# Side-chain replacements in an antibody Fv directed at FucU

The starting design was an antibody Fv modelled against the fucose dissimilation pathway protein FucU from Enterobacterales, where it lay across a patch of helices, strands and loops.

Target: MIKSALIHPQLLGALAACGHKSQLLIADANYAVTTNARKDAAVVYLNLAPGMIPAPLVLEKVLTCINVEHAALMTAPADYPHTPADEYRRLLPDGCPVAYLEREQFYAEVKSERTALIIATGEQRRFANLLLTVAPVF

Starting design: VH: QVQLVQSGAEVKKPGASVKVSCKASGYDSTILALHWVRQAPGQGLEWMGRIGPGYSGQKYAPRLQDRVTMTRDTSTSTVYMELSSLRSEDTAVYYCARNLLLGEAYWGQGTTVTVSS VL: DVVMTQSPLSLPVTLGQPASISCKSSQSDPYPRYVSYLNWFQQRPGQSPRRLIYENKKRDSGVPDRFSGSGSGTDFTLKISRVEAEDVGVYYCMQVMNFAWTFGQGTRLEIK

Predicted complex (target, then binder):
Amino acid sequence: MIKSALIHPQLLGALAACGHKSQLLIADANYAVTTNARKDAAVVYLNLAPGMIPAPLVLEKVLTCINVEHAALMTAPADYPHTPADEYRRLLPDGCPVAYLEREQFYAEVKSERTALIIATGEQRRFANLLLTVAPVF
Amino acid sequence: QVQLVQSGAEVKKPGASVKVSCKASGYDSTILALHWVRQAPGQGLEWMGRIGPGYSGQKYAPRLQDRVTMTRDTSTSTVYMELSSLRSEDTAVYYCARNLLLGEAYWGQGTTVTVSS
Amino acid sequence: DVVMTQSPLSLPVTLGQPASISCKSSQSDPYPRYVSYLNWFQQRPGQSPRRLIYENKKRDSGVPDRFSGSGSGTDFTLKISRVEAEDVGVYYCMQVMNFAWTFGQGTRLEIK
């Protein structure tokens, strides 16, 4: 076994192909990963069963491999407890800018030519999609 | 509850090295960056550098980059800061610290390092 | 290099009176419309620093509401509406930029 917190072969390979300014989506279980993303983005499936591999766990492991310079989250209705966003903000590096995008803006960013990777998770909570922009290593 | 517990005080001679430990408990500290900050007597806070999660790497303050090394032992949730070629000006309290984007900031209790001939 | 400049560096205040501390950054916030990354810390005598304010304006857990943060871009302010005896200490602003922490020089708050 390799000496890494992340050992998934296809995910490691896809992360290695990301560079500065590459975007990667950690998608909730409802996201249409094959139809609502940049056509040529790599897609990695981690969604074996509902809730088994949630998005915060995936973020945690991804952050051991890359630096993140900013992130985008989805807006949620005012009366919805946006627990996924709070969990992501506890994991993201300090000083990481975070923006909340409306659904249409979020989808447009995922479809942009900068999007290199879509990670499909079993995350069951709504509005839990997280779009990361890769920073350089130091 | 997250806690950062540092190793004990050290007395060193000029030219020696010191290695201070910071152990995290409560959460899995391997997933978050850890920073080192020092404070000379009567002086302000000076950032020394950070070590990121996993292989995301280290970044050091330019003034110290030739003398400071930060390492992580993931099996014990412990980070180490080593400062070499010590001078009397390195006499300070050394803190490890974590500053989350949302809701939580934690500082170790501090480790006094005294450099005297 | 980012430089954070605090003023005043020494702040004697009468109990019950307001206090205000300014912090100026040498670099603009690259994301001014989103979540900001300015922090305020308090260091009481003999203690480790404690965060009071994060994201320019948000009070940390357990911080009294007499503390408030304001500002954006390069100009930030910490206000204490009514100074109490336990507020004695040194106050630092800190900006996170490019994974580095930059502290202001500190403002020593003392009771007259």

Numbering is sequential along each chain. Binder residues are marked VH or VL, and unmarked residues belong to FucU.

VH Asn99, VL Val96 and VL Trp101 gathered around Asp94 in a target loop. Helical Arg89 met VH Leu101 and VH Leu102 and formed a salt bridge with VL Glu55, while VL CDR1 lay against His70 and the stretch from Gly95 to Ala99. All structures, and every gain, loss or lack of change described here, were estimated by computation rather than measured.

## 1. VH N99R, VL K58D and VL V96N

VH Asn99 packed against Asp94, VL Val96 touched Asp94 and Gly95, and VL Lys58 sat near the like-charged Arg89. The mutant underperformed the starting template in silico. It had no reliable pose, so any benefit of placing an acid near Arg89 could not be judged.

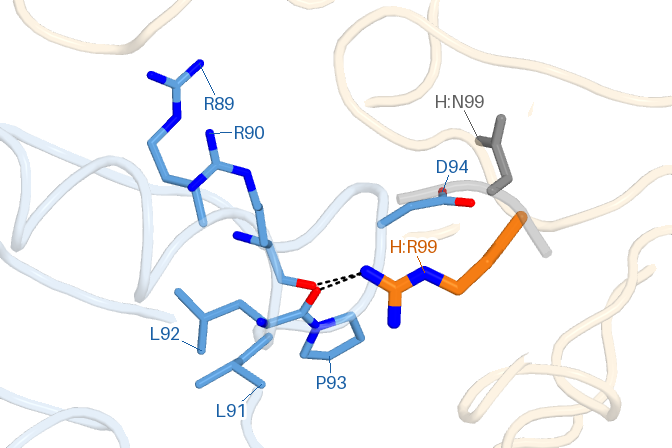
VH N99R beside target residues Arg89 to Asp94, with the old side chain gray, the new one orange and the target blue. Throughout, dashed lines are the polar contacts of just the one model drawn; the text follows the consensus of the predictions, so the two can differ.

## 2. VH L32V, VH G54R and VL V96I

VH Leu32 grazed Arg90 and Leu91, VH Gly54 just reached Thr64, and VL Val96 rested on Asp94 and Gly95. These replacements were predicted to impair binding. Placement of the Fv became uncertain, leaving no contacts to explain the loss.

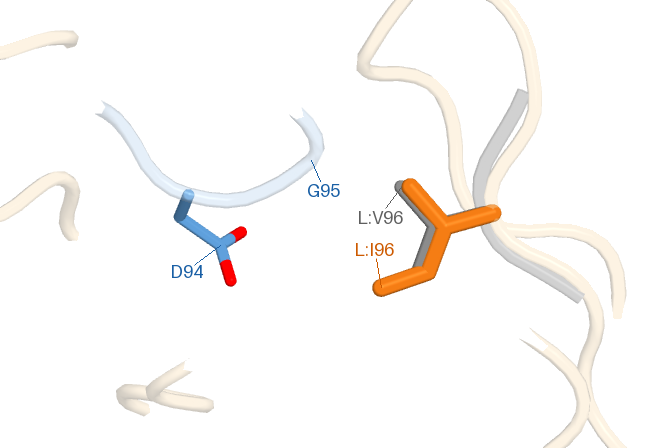
VL V96I near Asp94 and Gly95, with the template overlaid on the mutant pose.

## 3. VH P53Q, VH G54R and VL V96Y

VH Pro53 and VH Gly54 skimmed the helix at Thr64, while VL Val96 met the Asp94 loop. The mutant came out behind in the prediction and lacked a dependable pose. Every new side chain was larger, so crowding was a possible cause.

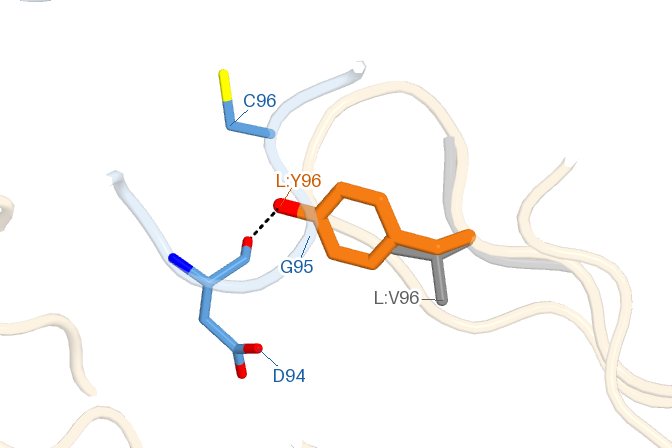
VL V96Y near Asp94, Gly95 and Cys96, with the template overlaid on the mutant pose.

## 4. VH Y55N, VH L102I and VL R33N

VH Tyr55 hydrogen-bonded to the backbones of Lys3 and Thr64, VH Leu102 lay against Asp86 and Arg89, and VL Arg33 had no persistent partner. The result was a large predicted gain, and this mutant became the template.

VH Ile102 additionally reached Arg90, VH Glu104 formed a salt bridge with that arginine, and VH Leu101 gained a backbone hydrogen bond to Arg89. Neither new asparagine held a contact. Better seating of VH CDR3 on the helix may have outweighed the lost VH CDR2 hydrogen bonds, although no replacement was tested alone.

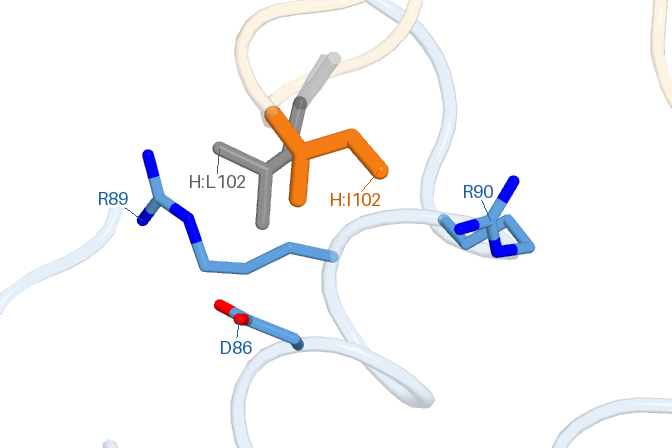
VH L102I beside Asp86, Arg89 and Arg90.

## 5. VH H35T, VH L100R and VH E104W

VH His35 hydrogen-bonded to Asp94, while VH Leu100 packed against Arg90 and VH Glu104 paired with its charge. The mutant fell far behind the new template in the prediction.

VH Thr35 and VH Trp104 made no lasting contacts. VH Arg100 bonded to the Arg90 backbone, but brought a positive charge where a complementary acid had just been removed. That exchange and the lost bond to Asp94 probably both contributed.

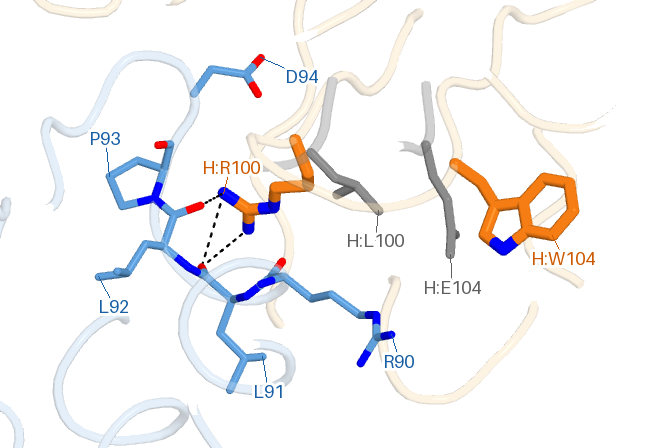
VH L100R and VH E104W beside target residues Arg90 to Asp94.

## 6. VH H35Y, VH L101V and VL F99R

VH His35 bonded to Asp94, VH Leu101 contacted Arg89, Asp94 and Cys96, and VL Phe99 lay among Asn67, Pro93, Ala135 and Phe138. A predicted loss followed.

The pose shifted. VH Tyr35 kept a hydrogen bond to Asp94, but VH Val101 only brushed Arg89 and VL Arg99 only brushed Asp94. The shorter valine probably lacked reach, and arginine seemed a poor substitute for a ring on a largely nonpolar patch.

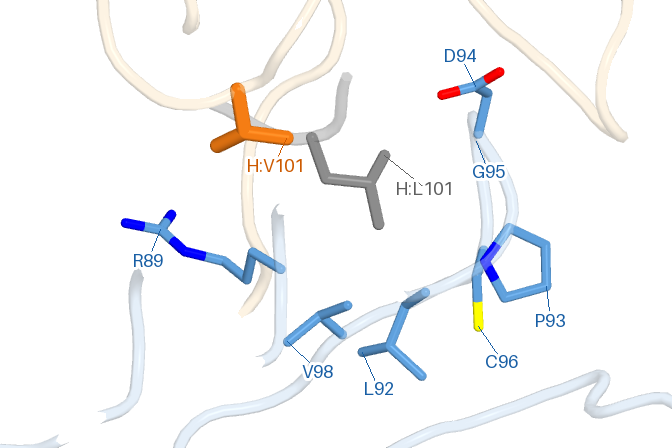
VH L101V beside Arg89, Asp94 and Cys96.

## 7. VH L32I, VL Y34R and VL V96L

VH Leu32 touched Leu91, VL Tyr34 covered His70 and Pro97 to Ala99, and VL Val96 met Asp94 and Gly95. In silico, the mutant underperformed by a wide margin. No trustworthy pose emerged, so the cause remained unresolved.

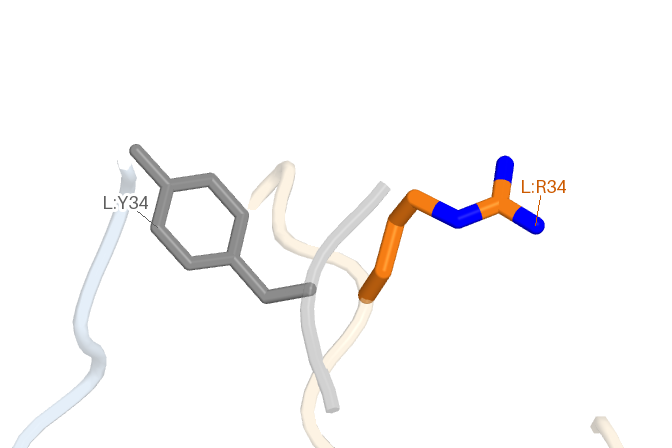
VL Y34R, with the template overlaid on the mutant pose and no target residue drawn.

## 8. VH Q58T, VH N99L and VL Y37K

VH Gln58 grazed Phe138, VH Asn99 sat against Asp94, and VL Tyr37 rested on Gly95 and Pro97. The combination was predicted to impair binding severely.

VH Leu99 still touched Asp94 and VL Lys37 bonded to the Cys96 backbone, but the Fv shifted and VH lost its packing on Thr64, Leu91 and Phe138. Those losses, or a hydrophobic leucine beside a carboxylate, may have been responsible.

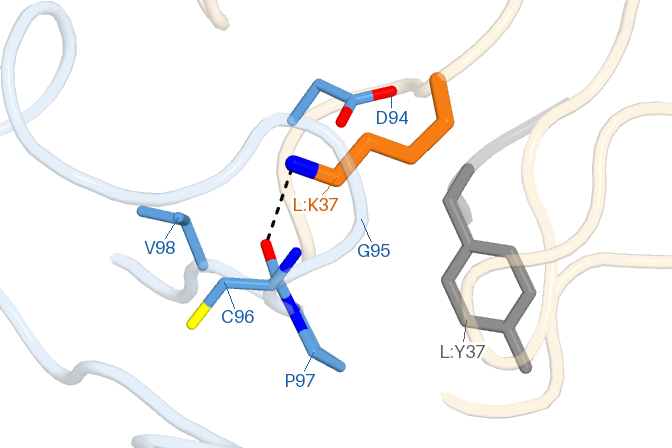
VL Y37K beside Gly95, Cys96 and Pro97.

## 9. VH N99L and VL Y31N

VH Asn99 contacted Asp94, and VL Tyr31 hydrogen-bonded to Glu69 while packing against it, His70 and Pro97. The predicted loss was large.

VH Leu99 scarcely reached Asp94, and VL Asn31 had no stable contact, presumably being too short to stand in for tyrosine. New hydrogen bonds from VL CDR1 to the target backbone apparently did not compensate.

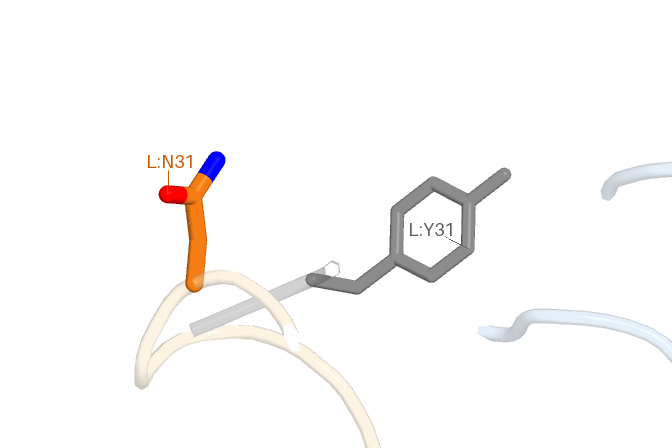
VL Y31N, with the template overlaid on the mutant pose and no target residue drawn.

## 10. VH I31H and VL V35P

VH Ile31 packed against helical Glu60, and VL Val35 lightly touched Val98. The mutant came out ahead in the prediction, and both replacements were carried forward.

VH His31 kept the packing and added a hydrogen bond to Glu60, plausibly suiting the acid better than a hydrocarbon did. VL Pro35 had no regular partner but may have stiffened its loop. Their contributions could not be separated.

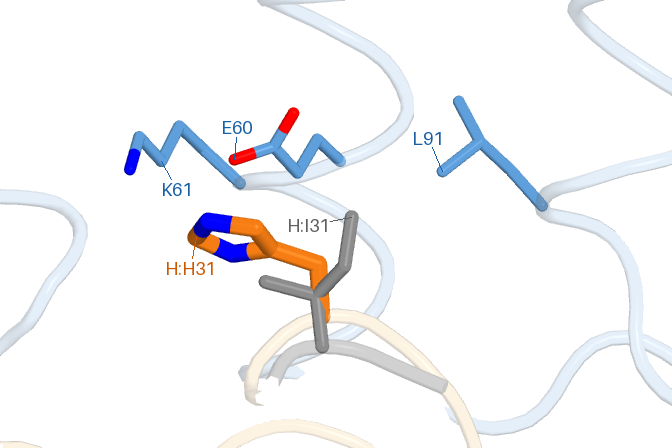
VH I31H beside Glu60, Lys61 and Leu91.

## 11. VH L101N, VL Y37Q and VL N98H

VH Leu101 touched Arg89 and Asp94, with a backbone hydrogen bond to the former. VL Tyr37 covered Gly95 and Pro97, and VL Asn98 skimmed Phe138. This mutant outperformed the template in silico and took its place.

VH Asn101 retained the backbone bond and added hydrogen bonds to Arg89 and to the backbones of Pro93 and Cys96. An amide both donates and accepts, so this bridge from helix to loop was a plausible source of the gain, though it was not isolated. VL Gln37 preserved the earlier packing, VL His98 held no contact, and VL Tyr34 gained a hydrogen bond to His70.

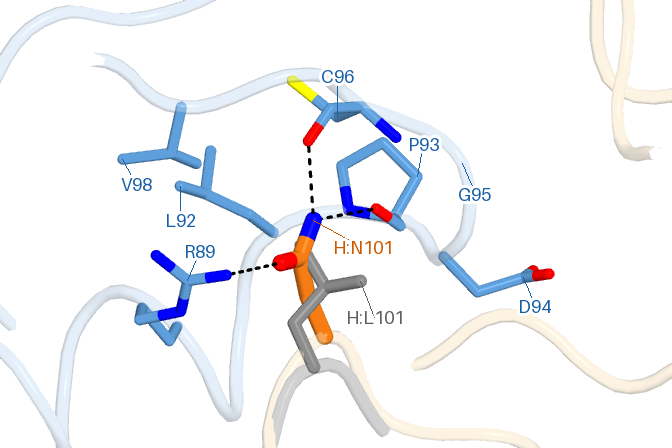
VH L101N beside Arg89, Leu92, Pro93 and Cys96.

## 12. VH K59I, VH N101Y and VL E55Q

VH Lys59 lay against Phe138, VH Asn101 bridged Arg89 and the loop, and VL Glu55 formed a salt bridge with Arg89. The prediction put this mutant far behind.

VH Ile59 still met Phe138. VH Tyr101 packed against Asp94, Pro97 and Val98 without the amide's hydrogen bonds, and neutral VL Gln55 let go of Arg89. Aromatic packing seemingly could not replace the polar network.

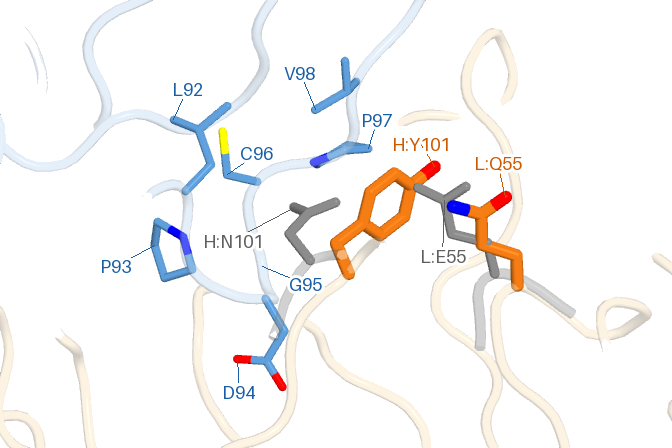
VH N101Y and VL E55Q with target residues Leu92 to Val98.

## 13. VH N101S, VL Y31L and VL Y34L

VH Asn101 linked Arg89 to the loop, while VL Tyr31 and VL Tyr34 hydrogen-bonded to Glu69 and His70, respectively. The replacements gave a predicted loss.

VH Ser101 kept only the backbone bond to Arg89. Both leucines retained some packing but, lacking hydroxyls, lost the hydrogen bonds. Reach and polarity thus appeared to matter together.

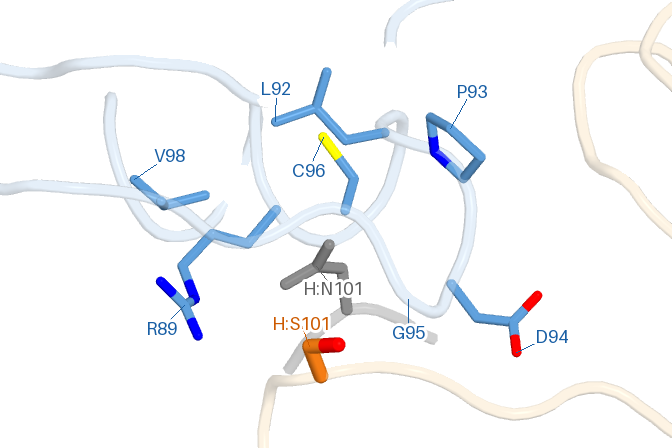
VH N101S beside Arg89, Pro93 and Cys96.

## 14. VH N99L, VH L100P and VL Y31R

VH Asn99 touched Asp94, VH Leu100 touched Arg90, and VL Tyr31 engaged Glu69, His70 and Pro97. The mutant underperformed heavily in silico and could not be placed with confidence. Proline may have distorted VH CDR3, but there were no reliable contacts to support that inference.

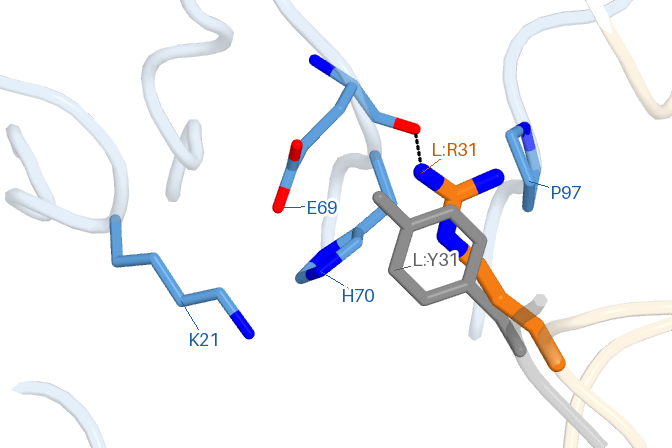
VL Y31R near Lys21, Glu69, His70 and Pro97.

## 15. VH N101D, VL V96T and VL W101Q

VH Asn101 bonded to Arg89 and the loop backbone, VL Val96 rested on Gly95, and VL Trp101 hydrogen-bonded to Asp94. These changes were predicted to impair binding greatly.

The Fv adopted a different pose. VH Asp101 formed a salt bridge with Arg89, but VL Thr96 hardly met Gly95 and VL Gln101 disengaged. A carboxylate cannot donate to backbone carbonyls, which may explain why charge pairing was not enough.

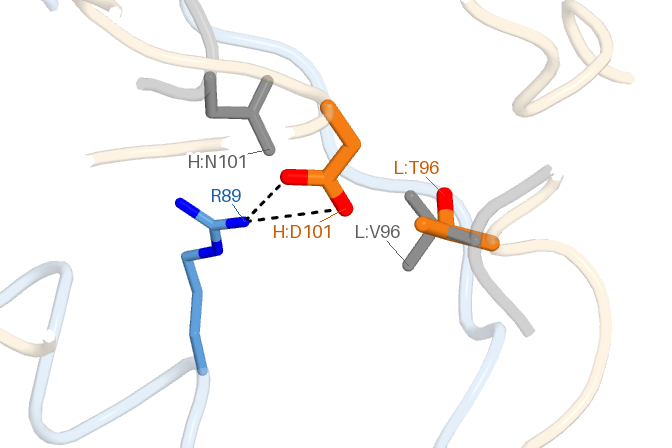
VH N101D and VL V96T with Arg89, the template overlaid on the mutant pose.

## 16. VH N101E and VL Q37E

VH Asn101 held Arg89, Pro93 and Cys96, and VL Gln37 lay on Gly95 and Pro97. A large predicted loss resulted, with no well-defined pose. Repulsion between the new acids and Asp94 was one possible reason.

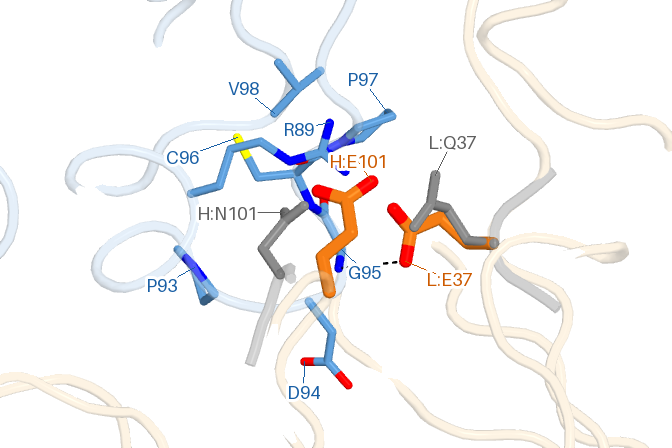
VH N101E and VL Q37E near Arg89 and target residues Pro93 to Val98.

## 17. VH H31E, VH K59I and VL Q37V

VH His31 packed against Glu60, VH Lys59 against Phe138, and VL Gln37 against Gly95 and Pro97. The mutant came out far behind in the prediction. Its pose was unreliable, so repulsion between VH Glu31 and Glu60 remained a conjecture.

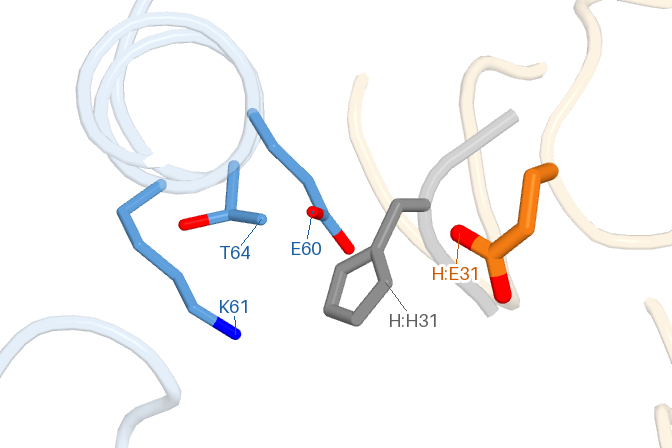
VH H31E near Glu60, Lys61 and Thr64.

## The best design and what FucU favored

Mutant 11 was the best overall, far outperforming the starting design in silico with a confidently modelled interface. It carried I31H, Y55N, L101N and L102I in VH, and R33N, V35P, Y37Q and N98H in VL.

Final design: VH: QVQLVQSGAEVKKPGASVKVSCKASGYDSTHLALHWVRQAPGQGLEWMGRIGPGNSGQKYAPRLQDRVTMTRDTSTSTVYMELSSLRSEDTAVYYCARNLNIGEAYWGQGTTVTVSS VL: DVVMTQSPLSLPVTLGQPASISCKSSQSDPYPNYPSQLNWFQQRPGQSPRRLIYENKKRDSGVPDRFSGSGSGTDFTLKISRVEAEDVGVYYCMQVMHFAWTFGQGTRLEIK

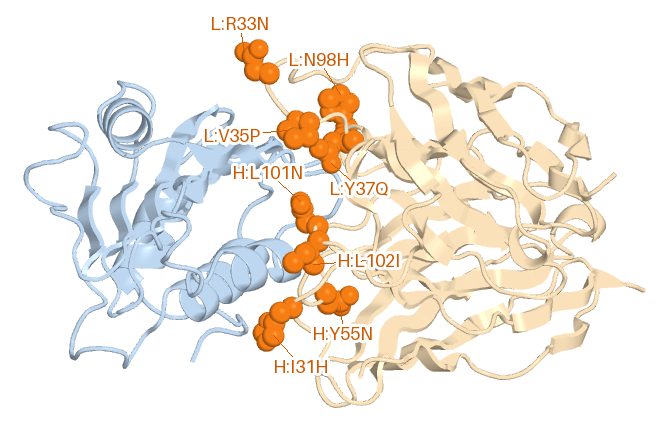
The final complex, with FucU pale blue, the Fv pale orange and side chains that differ from the start as orange spheres.

The predictions favored a binder centered on Arg89, Arg90 and the Asp94 loop, although combined replacements left each individual preference an inference. On the helix, they favored aliphatic side chains at VH 100 and VH 102, with acids at VL 55 and VH 104 to pair with the arginines. At VH 101, the small neutral amide of asparagine best linked helix and loop. Asp94 was served by hydrogen-bond donors at VH 35 and VL 101 and by asparagine at VH 99. Around this center, the favored residues were tyrosines at VL 31 and VL 34 against Glu69 and His70, phenylalanine at VL 99 near Pro93 and Phe138, and histidine at VH 31 beside Glu60.

The predictions disfavored mutants that removed either salt bridge, replaced those flanking aromatics, or put acids at VH 31, VH 101 or VL 37. Every mutant that altered VH Asn99 or VL Val96 also came out behind, even when the replacement was conservative.